Q: What is the target, and where does the binder sit?

A: It is bacterial CcmA, the ATP-binding protein of a heme ABC exporter. An 85-residue helical minibinder lies across a site built from helices, strands and loops.

Q: Here is the target: MAPPASPAPTTVTRIEVRSVTRRYGATLALRQVTTSFEAGTLTFLEGPNGAGKSTLLAIIGTVLRPTSGHVWYEPLGEDQAEARRHIGWVAHESHAYRELSGRRNIELVAQIHGARDAAARVETVIGRVGAEPFANRPVGTLSRGQRQRIALARALVHDPTVLLLDEPWTGLDVASVDKLEAVIREEVGRGSLVIAVTHGTGIAERLGARRLRIEGGRIAS

And the starting binder: SNGIKELTKEQVKEMLEIAEEMLKYFEERGKEEGIEVTREIIKLVKKGIFTRHDMHFFELYVLYLAGYDEEVRKMLLRLVLVFLS

Co-folded model of the target and the binder:
């Protein structure tokens, strides 16, 4: 008998981006962006390269600070430190300790969070991304698709309710695409808030994603 | 509440040594964002109360800043391991 499905996450129900501007020198990457995202949805951020998609995602993920404006994480408010407990972030390029195994990379995140069931969580996410055959190898020896699976597992091990994915489909073989999309479906299905930046076509329809276009650092109507 | 982790005197000493090494590394290369974030790390470690949320943020941000720079990643890993010790 399978256990009942997990209930919807209870900690971040909505993210509001409130008049966010981000400047890099003379360049405005984002220009007073105002938008919102709901738990249990998948949103694709679309638009041309350089339009501000990755910048917006990084600000939502608390990796970058806005020049002005702020992000509100209902019901946590503007408390970025508390929001980070609930955010899993997969950057466009793999950011892992290449000399450590995939398993050890995932374990470090679980340990940082102080999870009492860390070992069980680590094995669970390894299974979710299909990394068992290579989890004990150093990340530096893995293919791009394998490294992306480790990055995804690393982003999930603390059981976030917000998942932020920056071009996660790039360079993946079919098996890795299948694992990624299965994870996305599972997260949305359990009520997680998922935001992805992608250039792929047809994926939004297949996954039932909301589409939000950004051009010139602004939300396009 | 459960995000709070008090550092031992030994952890404070070791983390400061690593953070100063990392600060010097960024200073020598003119990496302004790295300098700024590392100074914040040093400030929080000196307080002796470096939360798990702080560690998570700094790991994410420094790892993002490191990109392909293996030396920054190695120093960050040493910092994380002392924090976890």
């Amino acid at each position: 008998m399978a256990p009942p499905a997990s209930p919807a996450p209870t900690t971040v129900t909505r993210i509001e981006v409130r008049s966010v501007t981000r400047r890099y020198g003379a360049t405005l990457a984002l220009r007073q962006v105002t938008t919102s995202f709901e738990a249990g949805t998948l949103t694709f951020l679309e638009g041309p390269n350089g339009a501000g998609k990755s910048t917006l995602l990084a600000i939502i993920g608390t990796v970058l600070r806005p020049t002005s404006g702020h992000v509100w994480y209902e019901p946590l408010g503007e408390d970025q430190a508390e929001a980070r407990r609930h955010i899993g972030w997969v950057a466009h390029e793999s950011h892992a300790y290449r000399e450590l195994s995939g398993r050890r990379n995932i374990e470090l995140v679980a340990q940082i969070h102080g999870a009492r069931d860390a070992a069980a969580r680590v094995e669970t996410v390894i299974g979710r991304v299909g990394a068992e055959p290579f989890a004990n190898r150093p990340v530096g020896t893995l293919s791009r698709g394998q490294r992306q699976r480790i990055a995804l597992a690393r982003a999930l091990v603390h059981d976030p309710t917000v998942l932020l994915l920056d071009e996660p489909w790039t360079g993946l073989d079919v098996a890795s695409v299948d694992k990624l999309e299965a994870v996305i479906r599972e997260e949305v299905g359990r009520g997680s808030l998922v935001i992805a930046v992608t250039h792929g076509t047809g994926i939004a329809e297949r996954l039932g994603a909301r589409r939000l276009r950004i051009e010139g650092g602004r939300i396009a109507s | 509440s459960n995000g709070i982790k008090e550092l031992t005197k030994e952890q404070v000493k070791e983390m400061l040594e690593i953070a100063e090494e990392m600060l010097k590394y960024f200073e020598e290369r003119g990496k302004e964002e790295g300098i700024e974030v590392t100074r914040e790390i040093i400030k929080l470690v000196k307080k002796g109360i470096f939360t798990r949320h702080d560690m998570h943020f700094f790991e994410l941000y420094v790892l993002y800043l490191a990109g392909y720079d293996e030396e920054v990643r190695k120093m960050l890993l040493r910092l994380v391991l002392v924090f976890l010790s």

What kind of evidence is there?

A: All the structures and binding effects here are computed, with nothing measured.

Q: I only have budget for improvements. In binder helix 3, H56 hydrogen-bonds to target H113 and Y64 rests on target W89. Does H to E at position 56 with Y to M at position 64 qualify?

A: It doesn't; predicted binding drops sharply. The binder shifts, E56 meets target R85, M64 meets target V63, and binder R52 loses its hydrogen bond. Removing both rings may unseat the helix.

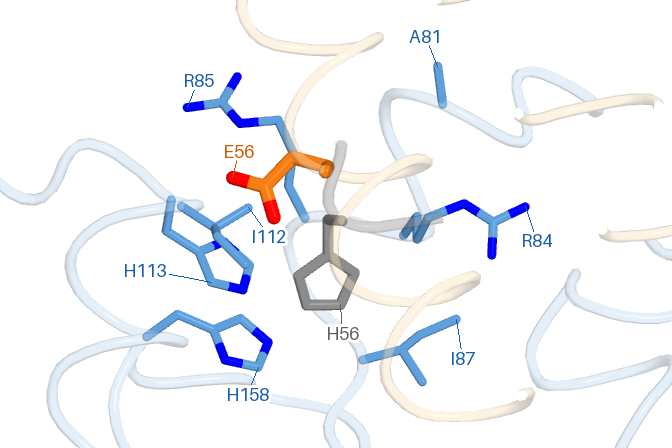
H to E at position 56 near target R85 and H113, with the old side chain gray, the new one orange and target residues blue. Only one of the repeated predictions is pictured each time, with dashes for its possible hydrogen bonds; the text goes by what most predictions agree on, which may be fewer bonds.

Q: In binder helix 4, F83 grazes target I112, while L84 contacts target Q111 and I112. Is binding better with F to Q at position 83 and L to M at position 84?

A: No, it is predicted to be far worse. Q83 finds no lasting partner, M84 keeps only Q111, and binder V80 leaves I112. Thinner hydrophobic cover there is a plausible cause.

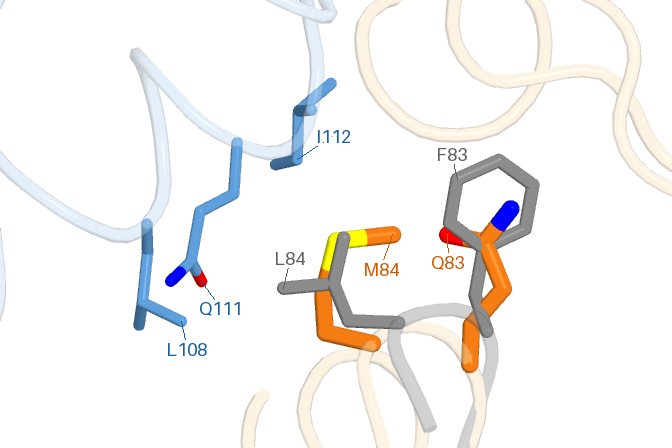
F to Q at position 83 and L to M at position 84, with target L108, Q111 and I112.

Q: Binder R52 hydrogen-bonds to the target's I112 backbone, and L60 touches target W89. What are R to I at position 52 and L to I at position 60 likely to do?

A: Diminish binding, the predictions say. I60 still touches W89, and I52 lies against target I112 and H113. Its side chain cannot donate a hydrogen bond, which may matter.

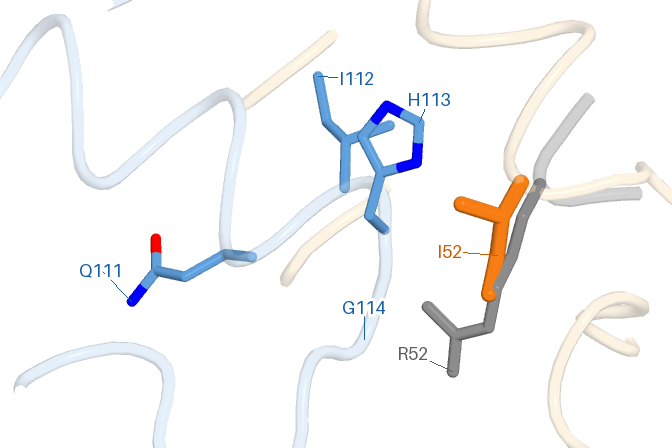
R to I at position 52, beside target I112 and H113.

Q: Binder Y68 hydrogen-bonds to target E93, and F83 skims target I112. Are Y to I at position 68 and F to Y at position 83 worth it?

A: Not for binding; no change is expected. I68 makes no stable contact and Y83 remains peripheral, suggesting the E93 bond is dispensable.

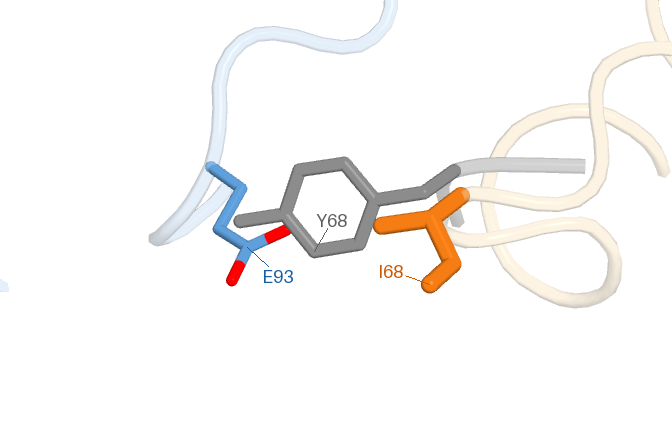
Y to I at position 68, with target E93.

Q: Binder F26, in helix 1, has no regular target partner. Would you expect F to L at position 26 to help, alongside Y to F at position 68, the partner of target E93?

A: No, modelled engagement seems unaffected. Neither new residue holds onto the target. Water may compensate for the missing hydroxyl at E93.

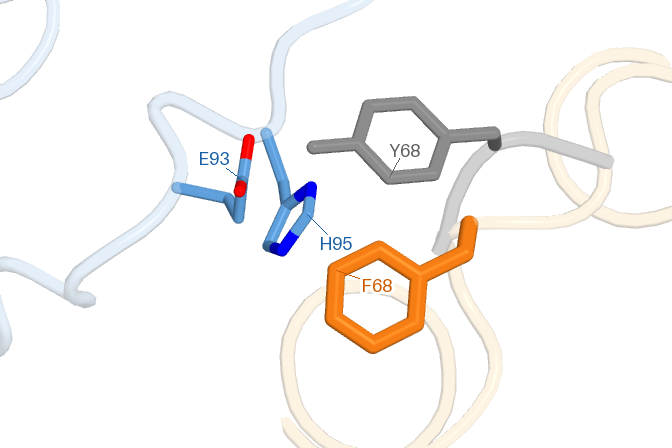
Y to F at position 68, near target E93 and H95.

Q: Binder E59 hydrogen-bonds to target Y97 and forms a salt bridge with target R154; Y64 contacts target W89. Does E to W at position 59 with Y to T at position 64 merit my budget?

A: It doesn't; computed binding goes down. W59 lies against target Y97, V109 and R154, T64 meets target A91, and binder L76 leaves Y97. Bulk at 59 or the missing ring at 64 could be responsible.

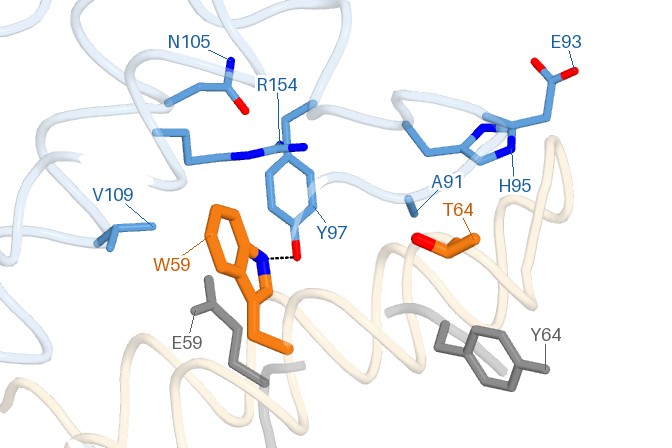
E to W at position 59 and Y to T at position 64, among target A91, Y97, V109 and R154.

Q: Binder R52 bonds to the target's I112 backbone, and L76 rests on target Y97. Is binding better with R to L at position 52 and L to R at position 76?

A: No, far worse in the predictions. L52 only brushes target H113. R76 hydrogen-bonds to target Y97 and the H95 backbone but approaches target R154, which loses its salt bridge. Repulsion may compound the loss at 52.

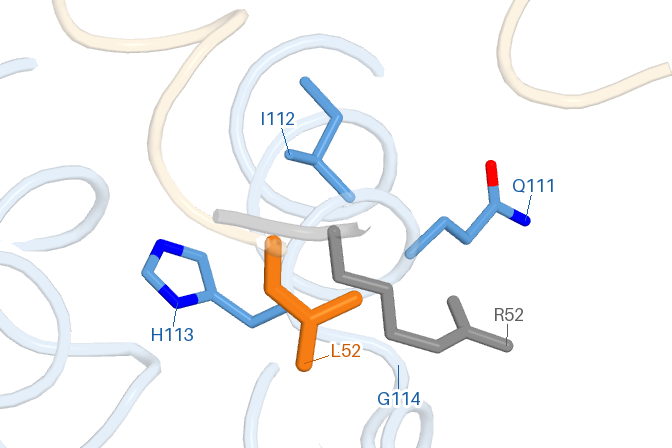
R to L at position 52, beside target I112 and H113.

Q: What is R to I at position 52 likely to do alone, given arginine's bond to target I112?

A: It is expected to diminish binding. I52 keeps touching target I112 and H113, so packing apparently cannot replace the backbone bond. This edit could account for the earlier paired result too.

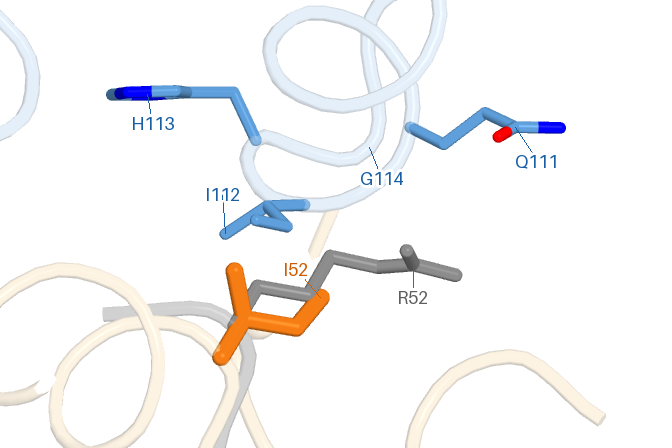
R to I at position 52, with target Q111 through G114.

Q: Binder L77 nestles against target Y97 and L100. Is L to G at position 77 worth it?

A: Probably not; binding is predicted to fall. G77 scarcely reaches Y97, and the binder moves. Glycine removes a hydrophobic side chain and may also loosen helix 4.

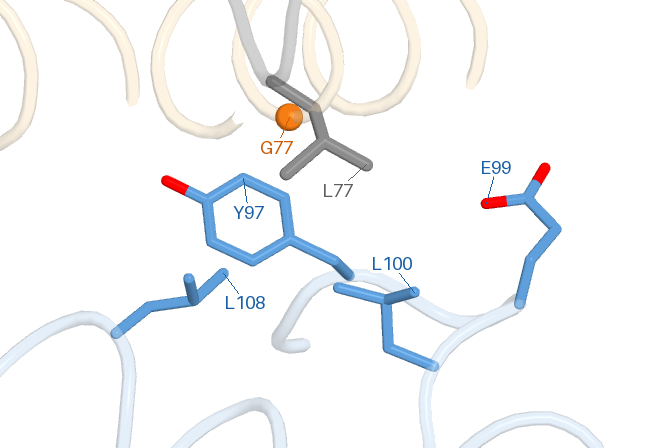
L to G at position 77, near target Y97 and L100.

Q: Binder F57 leans on target R84, while E59 engages target Y97 and R154. Would you expect F to E at position 57 and E to A at position 59 to help?

A: No, they are predicted to hinder engagement. E57 still leans on R84, but A59 loses both partners, making it the likelier cause.

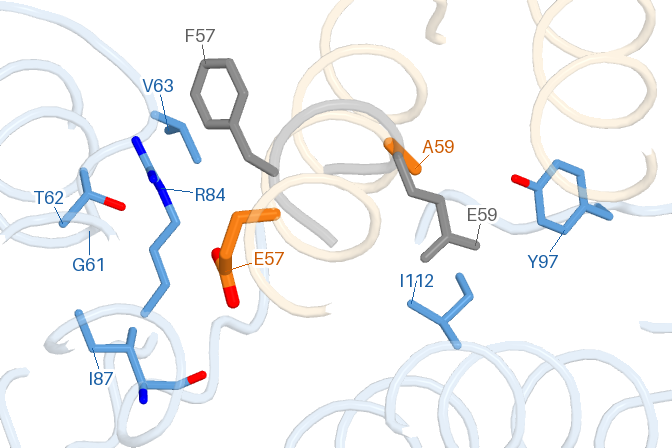
F to E at position 57 and E to A at position 59, with target R84 and Y97.

Q: At that same contact with target Y97 and R154, does E to N at position 59 qualify for my budget?

A: It qualifies; predicted binding goes up, and this design replaces the start as the running best. N59 gives up the salt bridge, keeps a hydrogen bond to Y97 and touches target I112. A compact, neutral polar group seems to fit this partly hydrophobic spot.

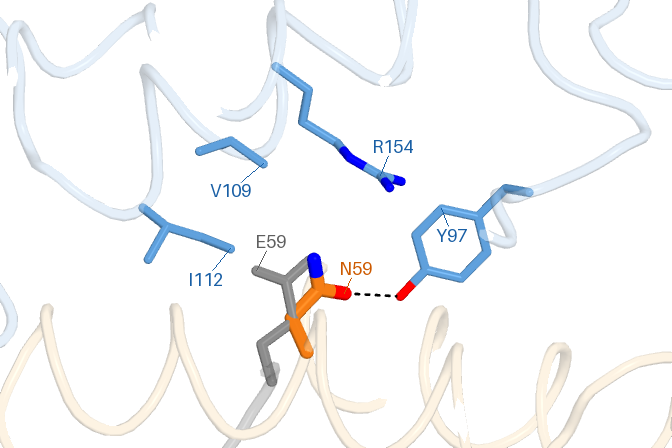
E to N at position 59, among target Y97, I112 and R154.

Q: Binder G67 hardly reaches target H95. Does the running best bind better with G to K at position 67?

A: No, it is predicted to bind about the same. K67 also just grazes H95. The binder shifts, its E33 gaining target Y24 and L64 while its R52 loses its bonds to the target backbone, perhaps an even trade.

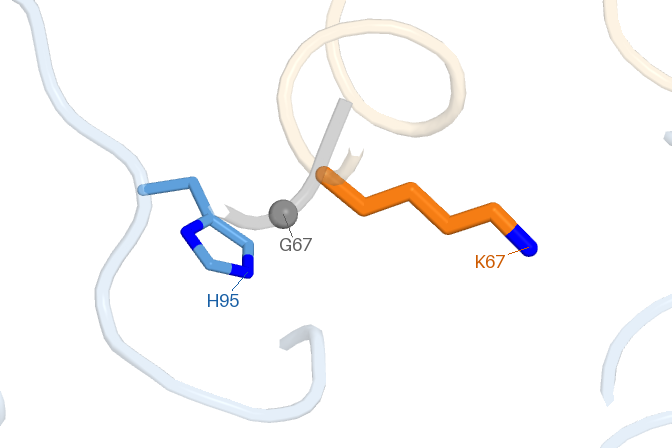
G to K at position 67 near target H95, with the old binder laid onto the new pose.

Q: Binder G67 skims target H95, and V80 contacts target I112. What are G to L at position 67 and V to F at position 80 likely to do?

A: Greatly diminish predicted binding. L67 reaches target W89, A91 and H92, and F80 touches target Y97, L108 and I112. The binder moves and its R52 loses contacts, so the added bulk may pry it out of place.

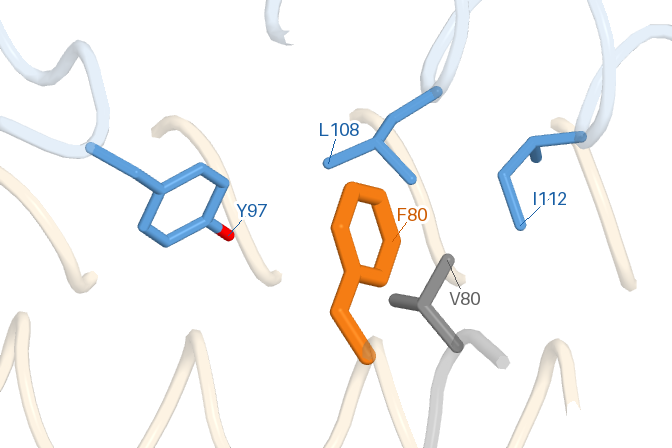
V to F at position 80, among target Y97, L108 and I112.

Q: Binder L81 lightly brushes target R104 and L108. Is L to F at position 81 worth it?

A: Not for binding; no change is expected. F81 brushes the same residues, probably too peripheral to matter.

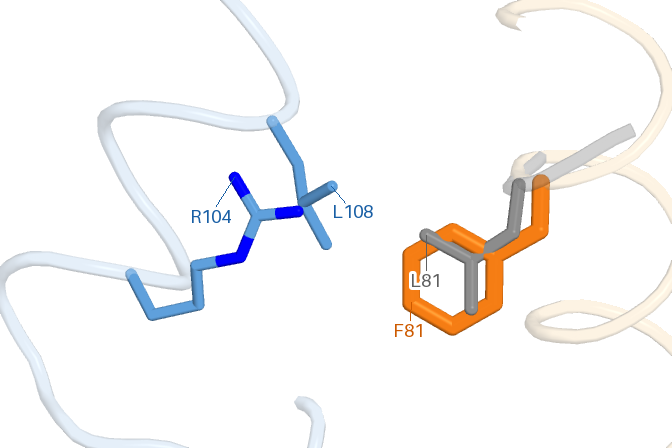
L to F at position 81, near target R104 and L108.

Q: Binder M55 rests on target I112, and F57 now touches target V63 and R84. Would you expect M to R at position 55 and F to E at position 57 to help?

A: Yes, they are predicted to help, and both join the running best. R55 hydrogen-bonds to the backbone of target Q111 and I112, and E57 forms a salt bridge with R84. The binder shifts, its R52 releasing that backbone and its E33 gaining target Y24 and L64. R55 seems to inherit R52's role, though neither edit can be credited alone.

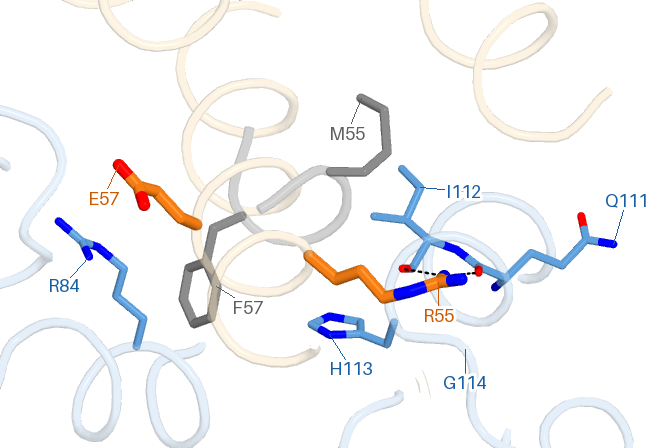
M to R at position 55 and F to E at position 57 near target R84, Q111 and I112, with the old binder laid onto the new pose.

Q: Binder E36, in helix 2, pairs with target R22 and contacts target L64 and the R65 backbone. Binder H53 touches target A81 and hydrogen-bonds to target E82. Does E to Q at position 36 with H to N at position 53 merit my budget?

A: It doesn't; computed binding is flat. Q36 only grazes R22, while N53 keeps both partners and adds target R85. The salt bridge may contribute little, or the edits may offset each other.

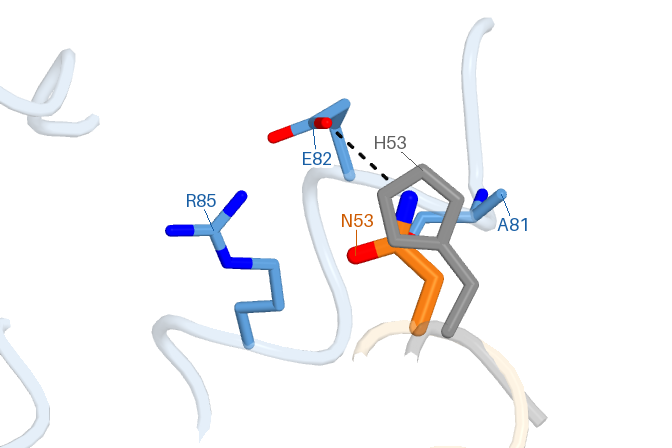
H to N at position 53, beside target A81, E82 and R85.

Q: Which design is best overall?

A: The one carrying R55, E57 and N59. It is predicted to bind far better than the start, and its interface is modelled with confidence: SNGIKELTKEQVKEMLEIAEEMLKYFEERGKEEGIEVTREIIKLVKKGIFTRHDRHEFNLYVLYLAGYDEEVRKMLLRLVLVFLS

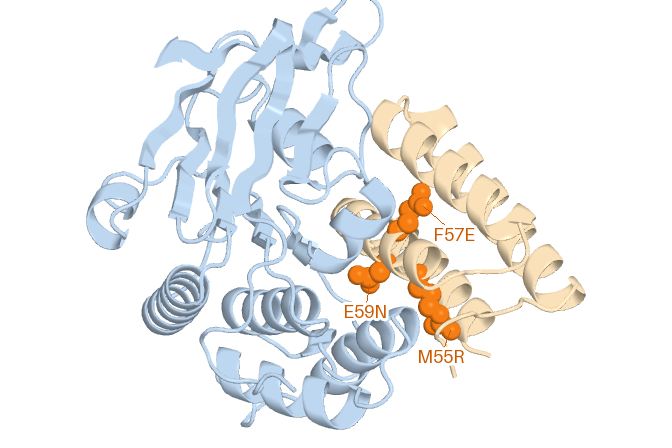
The final complex, with the target pale blue, the binder pale orange and side chains that differ from the start as orange spheres.

Q: What does this target want from a binder?

A: The predictions favor an interface carried by binder helices 3 and 4. On helix 3, they favor an arginine reaching the backbone around target I112, best seen with R55 alongside an acidic E57 facing target R84. Position 59 suits a small neutral amide; in the final design, N59 and H56 both hydrogen-bond to target H113, while aromatic Y64 covers target V63 and W89.

On helix 4, they favor medium-sized hydrophobic side chains: L76 and L77 against target Y97, and V80 and L84 around target L108. Binder positions 26, 68 and 81 appear tolerant. The predictions argue against removing the backbone-binding arginine without a substitute, or putting glycine at 77. Less certainly, because those edits come in pairs, they discourage positive charge near target R154, alanine at 59, and bulky rings at 59 or 80.